# Side-chain recognition of tRNA(adenine(34)) deaminase by an antibody Fv

The site examined on this deaminase from Pseudomonadota posed a problem of mixed chemistry. Leucines and a tryptophan lay among arginines and acidic residues, spread over helices, strands and a short loop, so a binder had to cover nonpolar surface while accommodating charges of both signs. All structures and binding effects described here were predicted by computation, and none was measured.

Target sequence: MPEDWPQDRERRWVETLLWNEALRAFDLGEVPIAAAVTRHGDLLGLASNATRTRNDPTTHAEIQAIRQACRRLENHRLSGATLWITVEPCLMCVGAAVESRIDAIVYGVREPKFGALSRWQLHPELAAGKLEITAGIVEDPARQLMRRFFQARRPIQGPSEG

Starting Fv: VH: QVQLQQSGPELEKPGASVKISCKASGYILPYDFINWVKQSHGKSLEWIGLINLGDGSTSYNQKFRGKATLTVDKSSSTAYMDLLSLTSEDSAVYFCARSGVIFGSMSYWGSGTPVTVSS VL: DIELTQSPAIMSASPGEKVTMTCSASSSDVIIHWYQQKSGTSPKRWIYDASYLDSGVPGRFSGSGSGNSYSLTISSVEAEDDATYYCQQTQEYPFTFGSGTKVEIK

In silico complex, binder last:
């Protein structure tokens, strides 16, 4: 590990893991979103989007990382855990985090259309301030990777776009 | 509960070899390491090396190269340490300990395997 | 190899006393962890990355330090704190441990 890492070493390691996982998703033709679950400095889950690979709209990076963490702990509750995501989670994934008792969500790129955190202010856990929310991890790299993915992998090819 | 189950005590003669096992329970991640640590006579701890449960890659303390060999059986989530050419100096308790990539700290420890090399 | 020197090797304390032990590293700005080991048992992670308490560690424990010097403090010792405490670095291979500080509670 670099000697000059700031005191937030966990964040920097998690950002590196998320970036590498998002790149892996990109290379597989998936939307390049990655998620991790940590607790007390331990990695409990690390996954990327797999909706196309699995033909399953629920196999978001967040859902898979939560499932991995639950299987590792042999517990459906993840009290004390943090969910880290390269892109603002959708409504389904915020719900999964709440159901699993995750204490904090840290995300990267804001998603104004499908992101739930700005719209989820009415959820009892968010309204009571019990779920900690932080933004801005790997934001610029994640935004660039998402942009490259959609530019390179358009569903329709040829001159008929009009 | 994430647990590490180590094999039981070993009594061996000088010159023999011994194989110690460490079975990990729970889901295995790509960055999931088993460390091996020697504790002689209840004294300080010496790190022997580690092995990645996912891909079998290893890193050894140079002091233990040629003495210890680390392997993994992915299908049973079991790590192994072979100690070769035993001498009385190898008599110790050997721990396995599980660590991740973020800090490298050893969050879970096995109960230890005593190895006694008798004269 | 990064050497870790723990001091003192042994200390005694009465319940309620504050105790501090140190871990001095031969290299600067290392990643330091602390483990508690009671007689006849395995070590347990106690403090990771110098200052973060592991799950279930009482709040009377704290860790601090930077550069070459790190410490573990028990603000008000209790009988259950009778153990040996080891520091460890994971900055670079080979990982290394200090020789331990044995805390005896009277």
């Amino acid at each position: 590990m670099p000697e000059d890492w700031p005191q937030d070493r966990e964040r920097r390691w998690v950002e590196t893991l998320l970036w590498n996982e998002a790149l892996r998703a990109f290379d597989l033709g998936e939307v390049p979103i990655a998620a991790a679950v940590t607790r007390h400095g331990d990695l409990l889950g690390l996954a990327s989007n797999a909706t196309r690979t699995r033909n399953d709209p629920t196999t978001h990076a967040e859902i898979q990382a939560i499932r991995q963490a639950c299987r590792r702990l042999e517990n459906h509750r993840l009290s004390g855990a943090t969910l880290w995501i390269t892109v603002e989670p959708c409504l389904m994934c915020v719900g999964a985090a709440v159901e699993s008792r995750i204490d904090a969500i840290v995300y990267g790129v804001r998603e104004p259309k499908f992101g739930a955190l700005s719209r989820w202010q009415l959820h009892p856990e968010l309204a009571a301030g019990k779920l900690e929310i932080t933004a801005g991890i790997v934001e610029d790299p994640a935004r660039q990777l998402m942009r490259r993915f959609f530019q390179a992998r358009r569903p329709i090819q040829g001159p008929s776009e009009g | 509960q994430v647990q590490l189950q180590q094999s039981g005590p070993e009594l061996e003669k000088p010159g023999a070899s011994v194989k110690i096992s460490c079975k990990a329970s729970g889901y295995i991640l790509p960055y999931d390491f088993i460390n091996w640590v020697k504790q002689s006579h209840g004294k300080s701890l010496e790190w022997i090396g580690l092995i990645n449960l996912g891909d079998g890659s290893t890193s050894y303390n140079q002091k233990f190269r040629g003495k210890a060999t680390l392997t993994v059986d992915k299908s049973s989530s079991t790590a192994y340490m072979d100690l070769l050419s035993l001498t009385s100096e190898d008599s110790a308790v050997y721990f396995c300990a599980r660590s991740g990539v973020i800090f490298g700290s050893m969050s879970y420890w096995g109960s230890g395997t005593p190895v006694t090399v008798s004269s | 190899d990064i050497e870790l020197t723990q001091s003192p090797a042994i200390m005694s304390a009465s319940p309620g006393e504050k105790v501090t032990m140190t871990c001095s590293a031969s290299s600067s700005d290392v990643i330091i962890h602390w483990y508690q080991q009671k007689s006849g048992t395995s070590p347990k992670r106690w403090i990771y990355d110098a200052s973060y308490l592991d799950s279930g560690v009482p709040g009377r424990f704290s860790g601090s330090g930077s550069g070459n010097s790190y410490s573990l403090t028990i603000s008000s010792v209790e009988a259950e704190d009778d153990a040996t405490y080891y520091c460890q670095q994971t900055q670079e291979y080979p990982f290394t441990f200090g020789s331990g500080t044995k805390v005896e509670i009277k």

Binder residues carry the prefix H: (heavy chain) or L: (light chain), and target residues carry none. Numbering runs sequentially along each chain. Each trial was compared with the working design, the best obtained up to that point.

## 1. L:I31Y

If L:I31Y were made, the prediction indicated, binding would be essentially untouched. In CDR-L1, tyrosine kept the isoleucine's packing against R9 and added a hydrogen bond to W13. However, H:I102 lost its backbone hydrogen bond to that tryptophan, so gain and loss may have cancelled. The mutation was not retained.

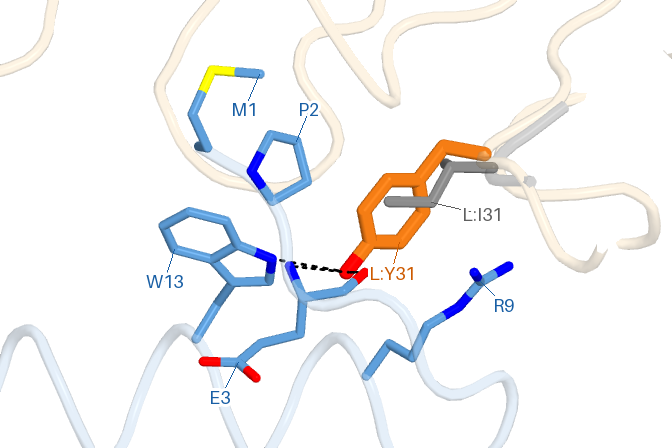
L:I31Y near R9 and W13, with the old side chain gray, the new one orange and target residues blue. Throughout, dashed lines are the polar contacts of just the one model drawn; only those that persist from model to model count as bonds in the text.

## 2. H:D32Y

In the H:D32Y variant, the binder's predicted hold was far weaker. The CDR-H1 aspartate had formed a salt bridge with R72, whereas the tyrosine variant could not be placed reliably on the target. Because H:R98 also lay near R72, the acid probably offset repulsion between the arginines, which a bulky neutral ring could not do. Aspartate stayed.

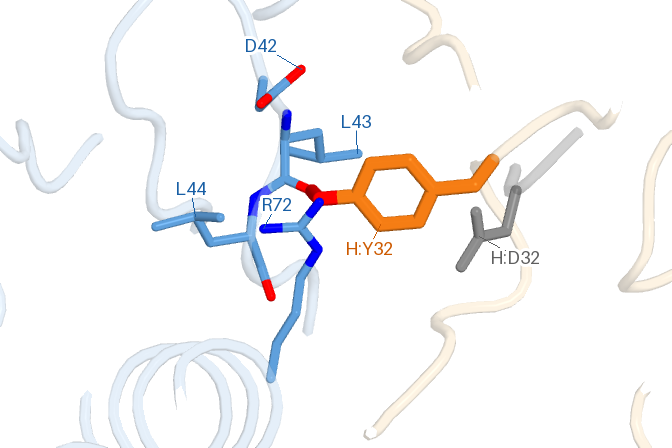
H:D32Y with D42, L43, L44 and R72.

## 3. L:V30D

With L:V30D, the modelled hold was about the same. Neither valine nor aspartate made steady contact with the target from this CDR-L1 position, leaving the new charge without a partner there. The working design was unchanged.

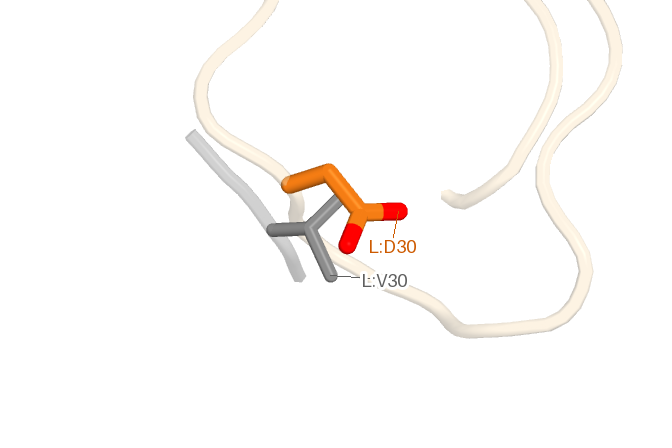
L:V30D, with no target residue close enough to draw.

## 4. H:Y27K/H:I102W/L:I31V

Provided H:Y27K/H:I102W/L:I31V was present, the hold was expected to loosen sharply. H:Y27 in CDR-H1 had rested against Q68, R71 and R72, H:I102 in CDR-H3 against E10, W13 and L43, and L:I31 against R9. No dependable complex emerged, and the trial could not apportion the loss among the mutations. All were discarded.

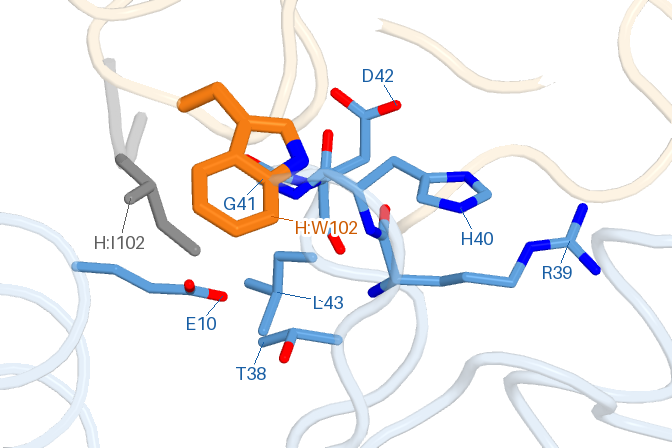
H:I102W laid onto the earlier design's pose, near E10 and T38 to L43.

## 5. H:Y31F/H:I102R/L:D54Y

With H:Y31F/H:I102R/L:D54Y in place, the binder was predicted to fall far below the working design. H:Y31 in CDR-H1 had covered L17 and L46, while L:D54 in CDR-L2 had only grazed H40. The variant's binding mode was unresolved. Placing a charged arginine against W13 and L43 was a plausible cause, though not an isolated one, and the set was rejected.

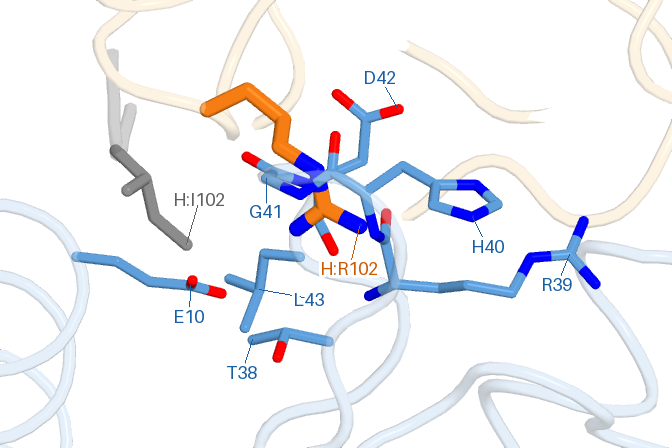
H:I102R superimposed on the earlier pose, beside E10 and T38 to L43.

## 6. H:Y27K

Made alone, H:Y27K was predicted to compromise binding severely. Tyrosine had packed along the helix bearing Q68, R71 and R72, with a backbone hydrogen bond to R72. Lysine yielded no trustworthy arrangement, probably because it brought positive charge to an already basic patch. It was dropped, and could by itself have accounted for trial 4.

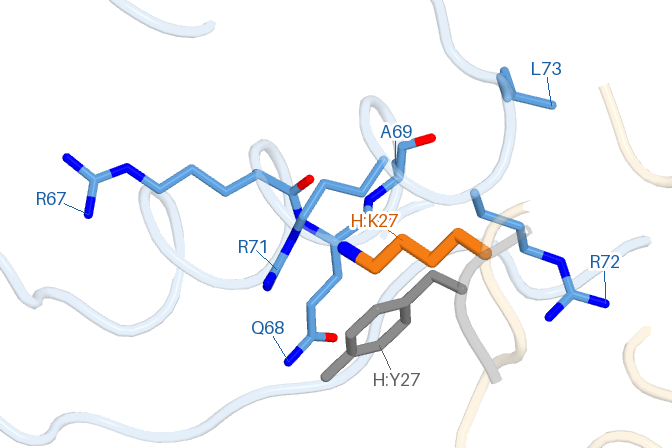
H:Y27K laid onto the earlier pose, near Q68, R71 and R72.

## 7. H:I102Q

In the H:I102Q variant, the computed hold was much weaker. Isoleucine had fitted against E10, W13 and L43, but with glutamine the docking became uncertain. A polar amide presumably suited this largely nonpolar surface poorly. Together with the tryptophan and arginine combinations, this suggested a need for a compact hydrophobic residue, and isoleucine was kept.

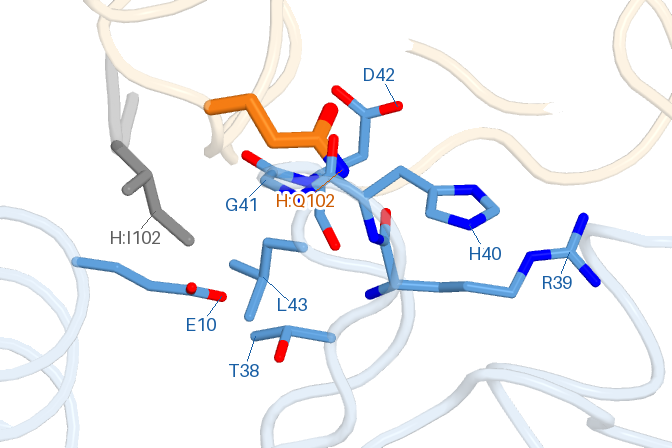
H:I102Q superimposed on the earlier pose, with E10 and T38 to L43.

## 8. H:F103T

With H:F103T, the predicted hold hardly changed. The CDR-H3 phenylalanine had lain against R9, E10 and G41, whereas threonine merely brushed G41. The ring therefore appeared to contribute little net benefit, unlike the neighbouring isoleucine. Threonine offered no advantage and was not adopted.

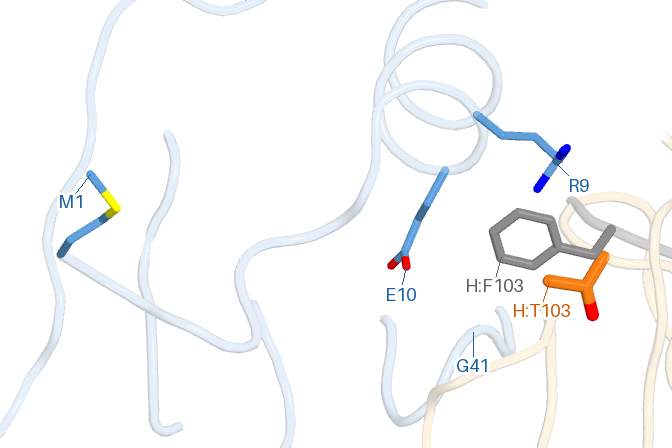
H:F103T near R9, E10 and G41.

## 9. H:Y27Q/L:Y52K/L:D54L

Provided H:Y27Q/L:Y52K/L:D54L was present, the hold was expected to tighten. Glutamine preserved the tyrosine's contacts with Q68, R71 and R72 and added a hydrogen bond between its backbone and that of R71. Unlike lysine, it brought no charge to these arginines. In CDR-L2, L:L54 packed against H40, which aspartate had scarcely reached, while L:K52 gave up the tyrosine's marginal contact with Q7.

Elsewhere, H:R98 settled against R72, but H:Q1 lost its backbone hydrogen bond with L73, H:V2 left R72 and H:L29 left L43. No mutation could be credited individually, and all three entered the working design.

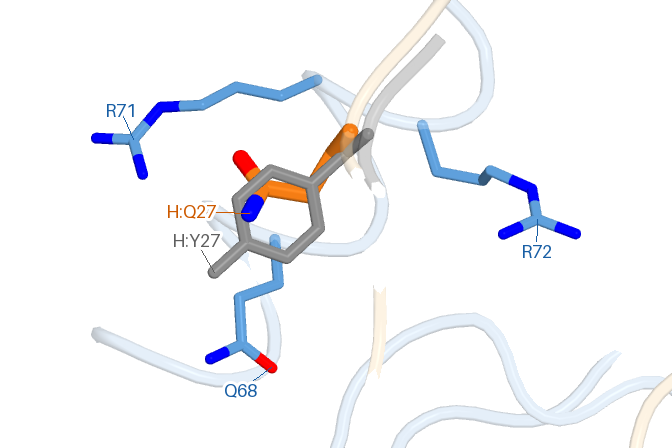
H:Y27Q beside Q68, R71 and R72.

## 10. L:D29W/L:L54S

With L:D29W/L:L54S in place, the binder greatly underperformed the working design in the prediction. Tryptophan reached M1, P2 and W5 from a previously disengaged CDR-L1 position, but serine abandoned the leucine's contact with H40. H:S107 gained a hydrogen bond to D42, and H:R98 no longer packed against R72. Contacts with a possibly mobile N-terminus may have been poor compensation, although neither mutation was tested alone. Both were discarded.

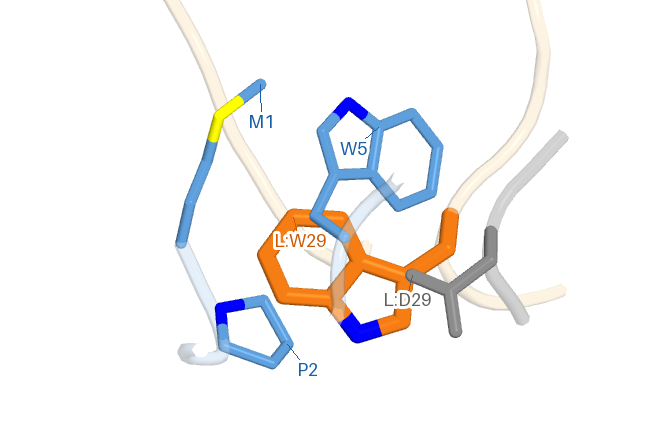
L:D29W with M1, P2 and W5.

## 11. L:Y48R

If L:Y48R were made, binding would probably be badly compromised, according to the model. This framework tyrosine had covered H40 and G41 and hydrogen-bonded to the G41 backbone. With arginine, no credible placement was found. A flexible, charged chain seemed a poor substitute for an aromatic face against this loop, so tyrosine remained.

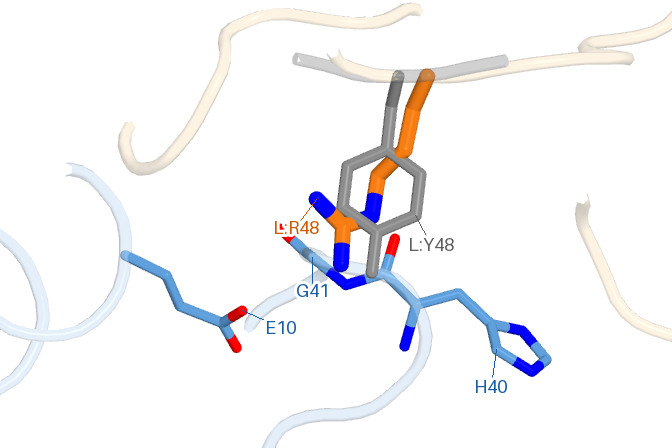
L:Y48R near E10, H40 and G41.

## 12. H:F103L/L:S55G

In the H:F103L/L:S55G variant, the predicted hold was weaker. Leucine retained R9 but lost E10 and G41, and glycine removed a CDR-L2 hydrogen bond to H40. L:Y48 also lost its bond to G41, while L:K52 gained a salt bridge with E10. Since threonine had been tolerated at H:103, a loosened grip on the H40 loop was the likelier explanation, though unproven. The pair was rejected.

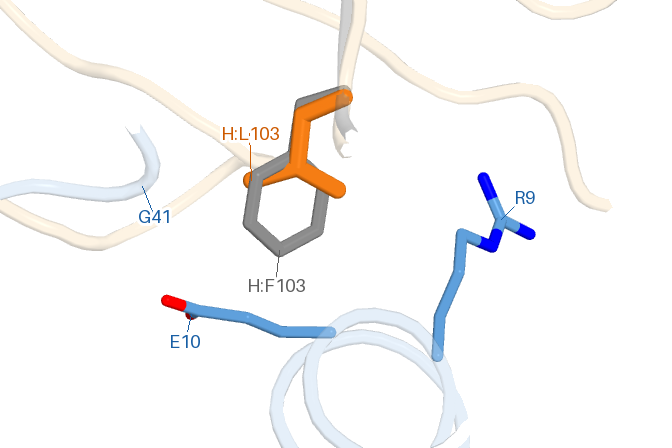
H:F103L beside R9, E10 and G41.

## 13. H:V101F

With H:V101F, the computed hold loosened markedly. The CDR-H3 valine had sat against W13 and L17, and the phenylalanine variant had no well-defined bound position. Both side chains are hydrophobic, so the ring was probably too large for the space beside this helix. It was not carried forward.

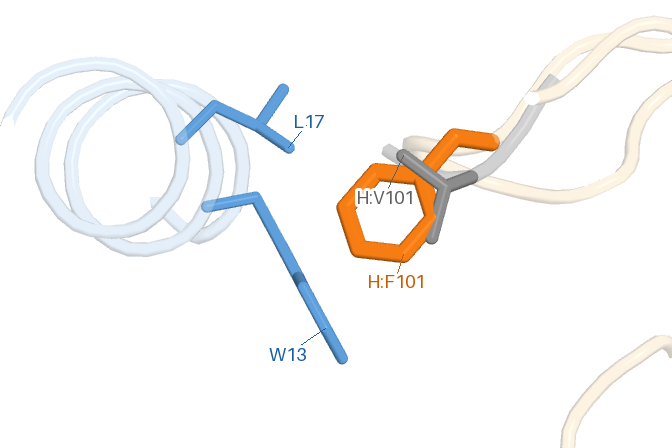
H:V101F with W13 and L17.

## 14. H:S107N

Provided H:S107N was present, the hold was predicted to loosen. The CDR-H3 serine had made only glancing contact with D42, whereas asparagine packed against it and formed a hydrogen bond. These added contacts did not explain the decline. Serine was kept.

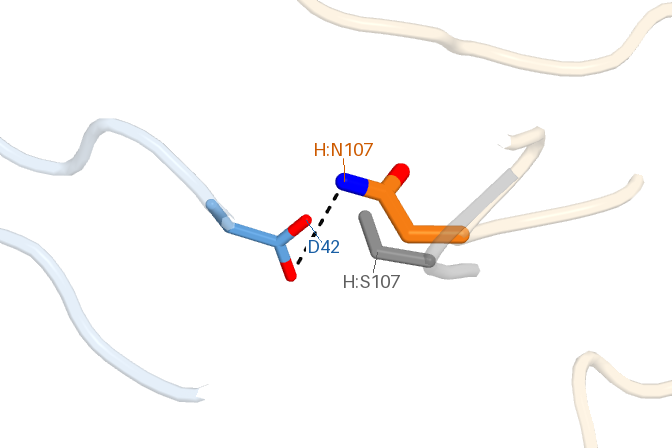
H:S107N next to D42.

## 15. H:L29V

With H:L29V in place, the binder was predicted to outperform the working design. In CDR-H1, leucine had touched L44, G45 and Q68; valine kept L44 and Q68 and exchanged G45 for R72. H:P30 came to rest on L46, while H:Q27 ceased packing against R72. The shorter side chain may have let the loop seat better between strand and helix. This variant became the working design.

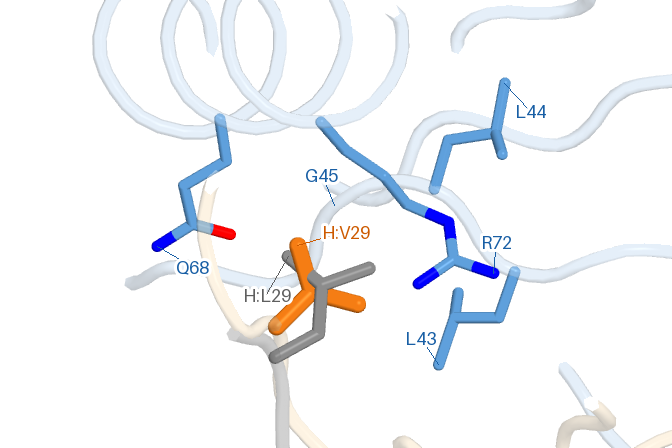
H:L29V among L43, L44, G45, Q68 and R72.

## 16. H:V101I/L:Y48F

If H:V101I/L:Y48F were made, the model suggested, binding would improve. Isoleucine kept the contacts with W13 and L17, perhaps filling the space more fully without the bulk of a ring. L:F48 still covered H40 and G41 but lacked the hydrogen bond, implying that the ring mattered more than the hydroxyl. H:F103 lost contact with R9. The individual contributions were not separated, and both mutations were adopted.

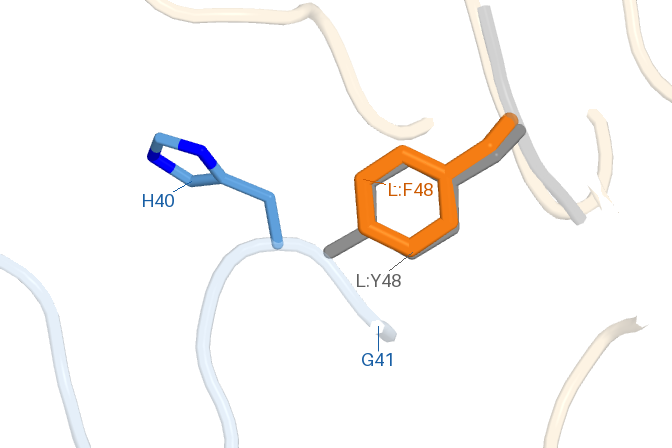
L:Y48F against H40 and G41.

## 17. H:Q27W/H:I101H/L:I31Q

In the H:Q27W/H:I101H/L:I31Q variant, the expected hold was far weaker. H:Q27 had packed and hydrogen-bonded at R71, H:I101 had contacted W13 and L17, and L:I31 had lain just within reach of R9. The complex could not be modelled with confidence. A polar ring at H:101 was suspect, given the phenylalanine result, but the other mutations could not be excluded. None was retained.

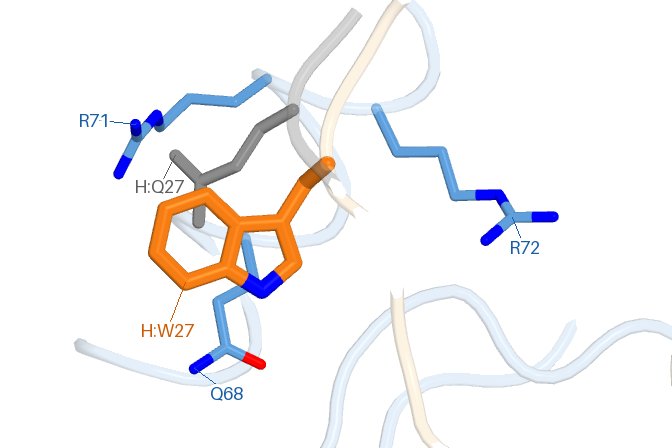
H:Q27W near Q68, R71 and R72.

## The resulting design and the demands of the site

The best design was that of trial 16, carrying H:Y27Q/H:L29V/H:V101I/L:Y48F/L:Y52K/L:D54L. It was predicted to bind far better than the starting Fv, through a confidently modelled interface.

Final Fv: VH: QVQLQQSGPELEKPGASVKISCKASGQIVPYDFINWVKQSHGKSLEWIGLINLGDGSTSYNQKFRGKATLTVDKSSSTAYMDLLSLTSEDSAVYFCARSGIIFGSMSYWGSGTPVTVSS VL: DIELTQSPAIMSASPGEKVTMTCSASSSDVIIHWYQQKSGTSPKRWIFDASKLLSGVPGRFSGSGSGNSYSLTISSVEAEDDATYYCQQTQEYPFTFGSGTKVEIK

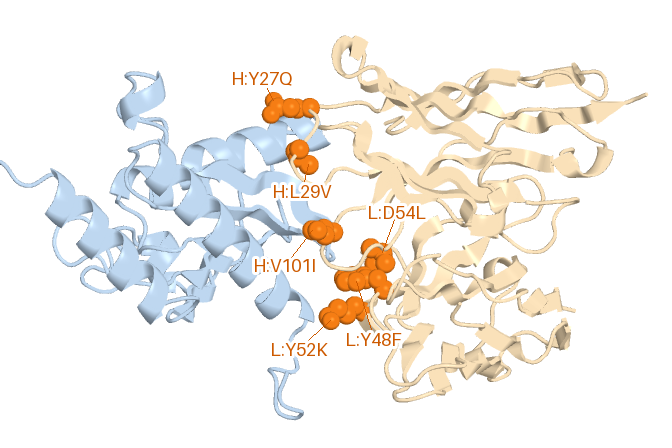
The final complex, with the target pale blue, the binder pale orange and side chains that differ from the start as orange spheres.

Against W13, L17 and L43, the predictions favored branched aliphatic residues at H:101 and H:102, with H:Y31 covering the adjacent leucines. Beside R71 and R72, they favored an acid at H:32, a neutral residue such as glutamine at H:27, and valine over leucine at H:29. The H40–G41 loop was best served by an aromatic ring at L:48 and, less certainly, leucine at L:54 and serine at L:55. Salt bridges from L:R45 to D42 and L:D49 to R9 persisted, but were never tested.

The predictions argued against positive charge at H:27 or L:48, loss of the H:32 acid, a ring at H:101 and a polar residue at H:102. Added hydrogen bonds at L:31 and H:107 brought no predicted gain. Overall, they favored closely sized nonpolar side chains over the hydrophobic patch, with neutral or complementary groups facing the arginines.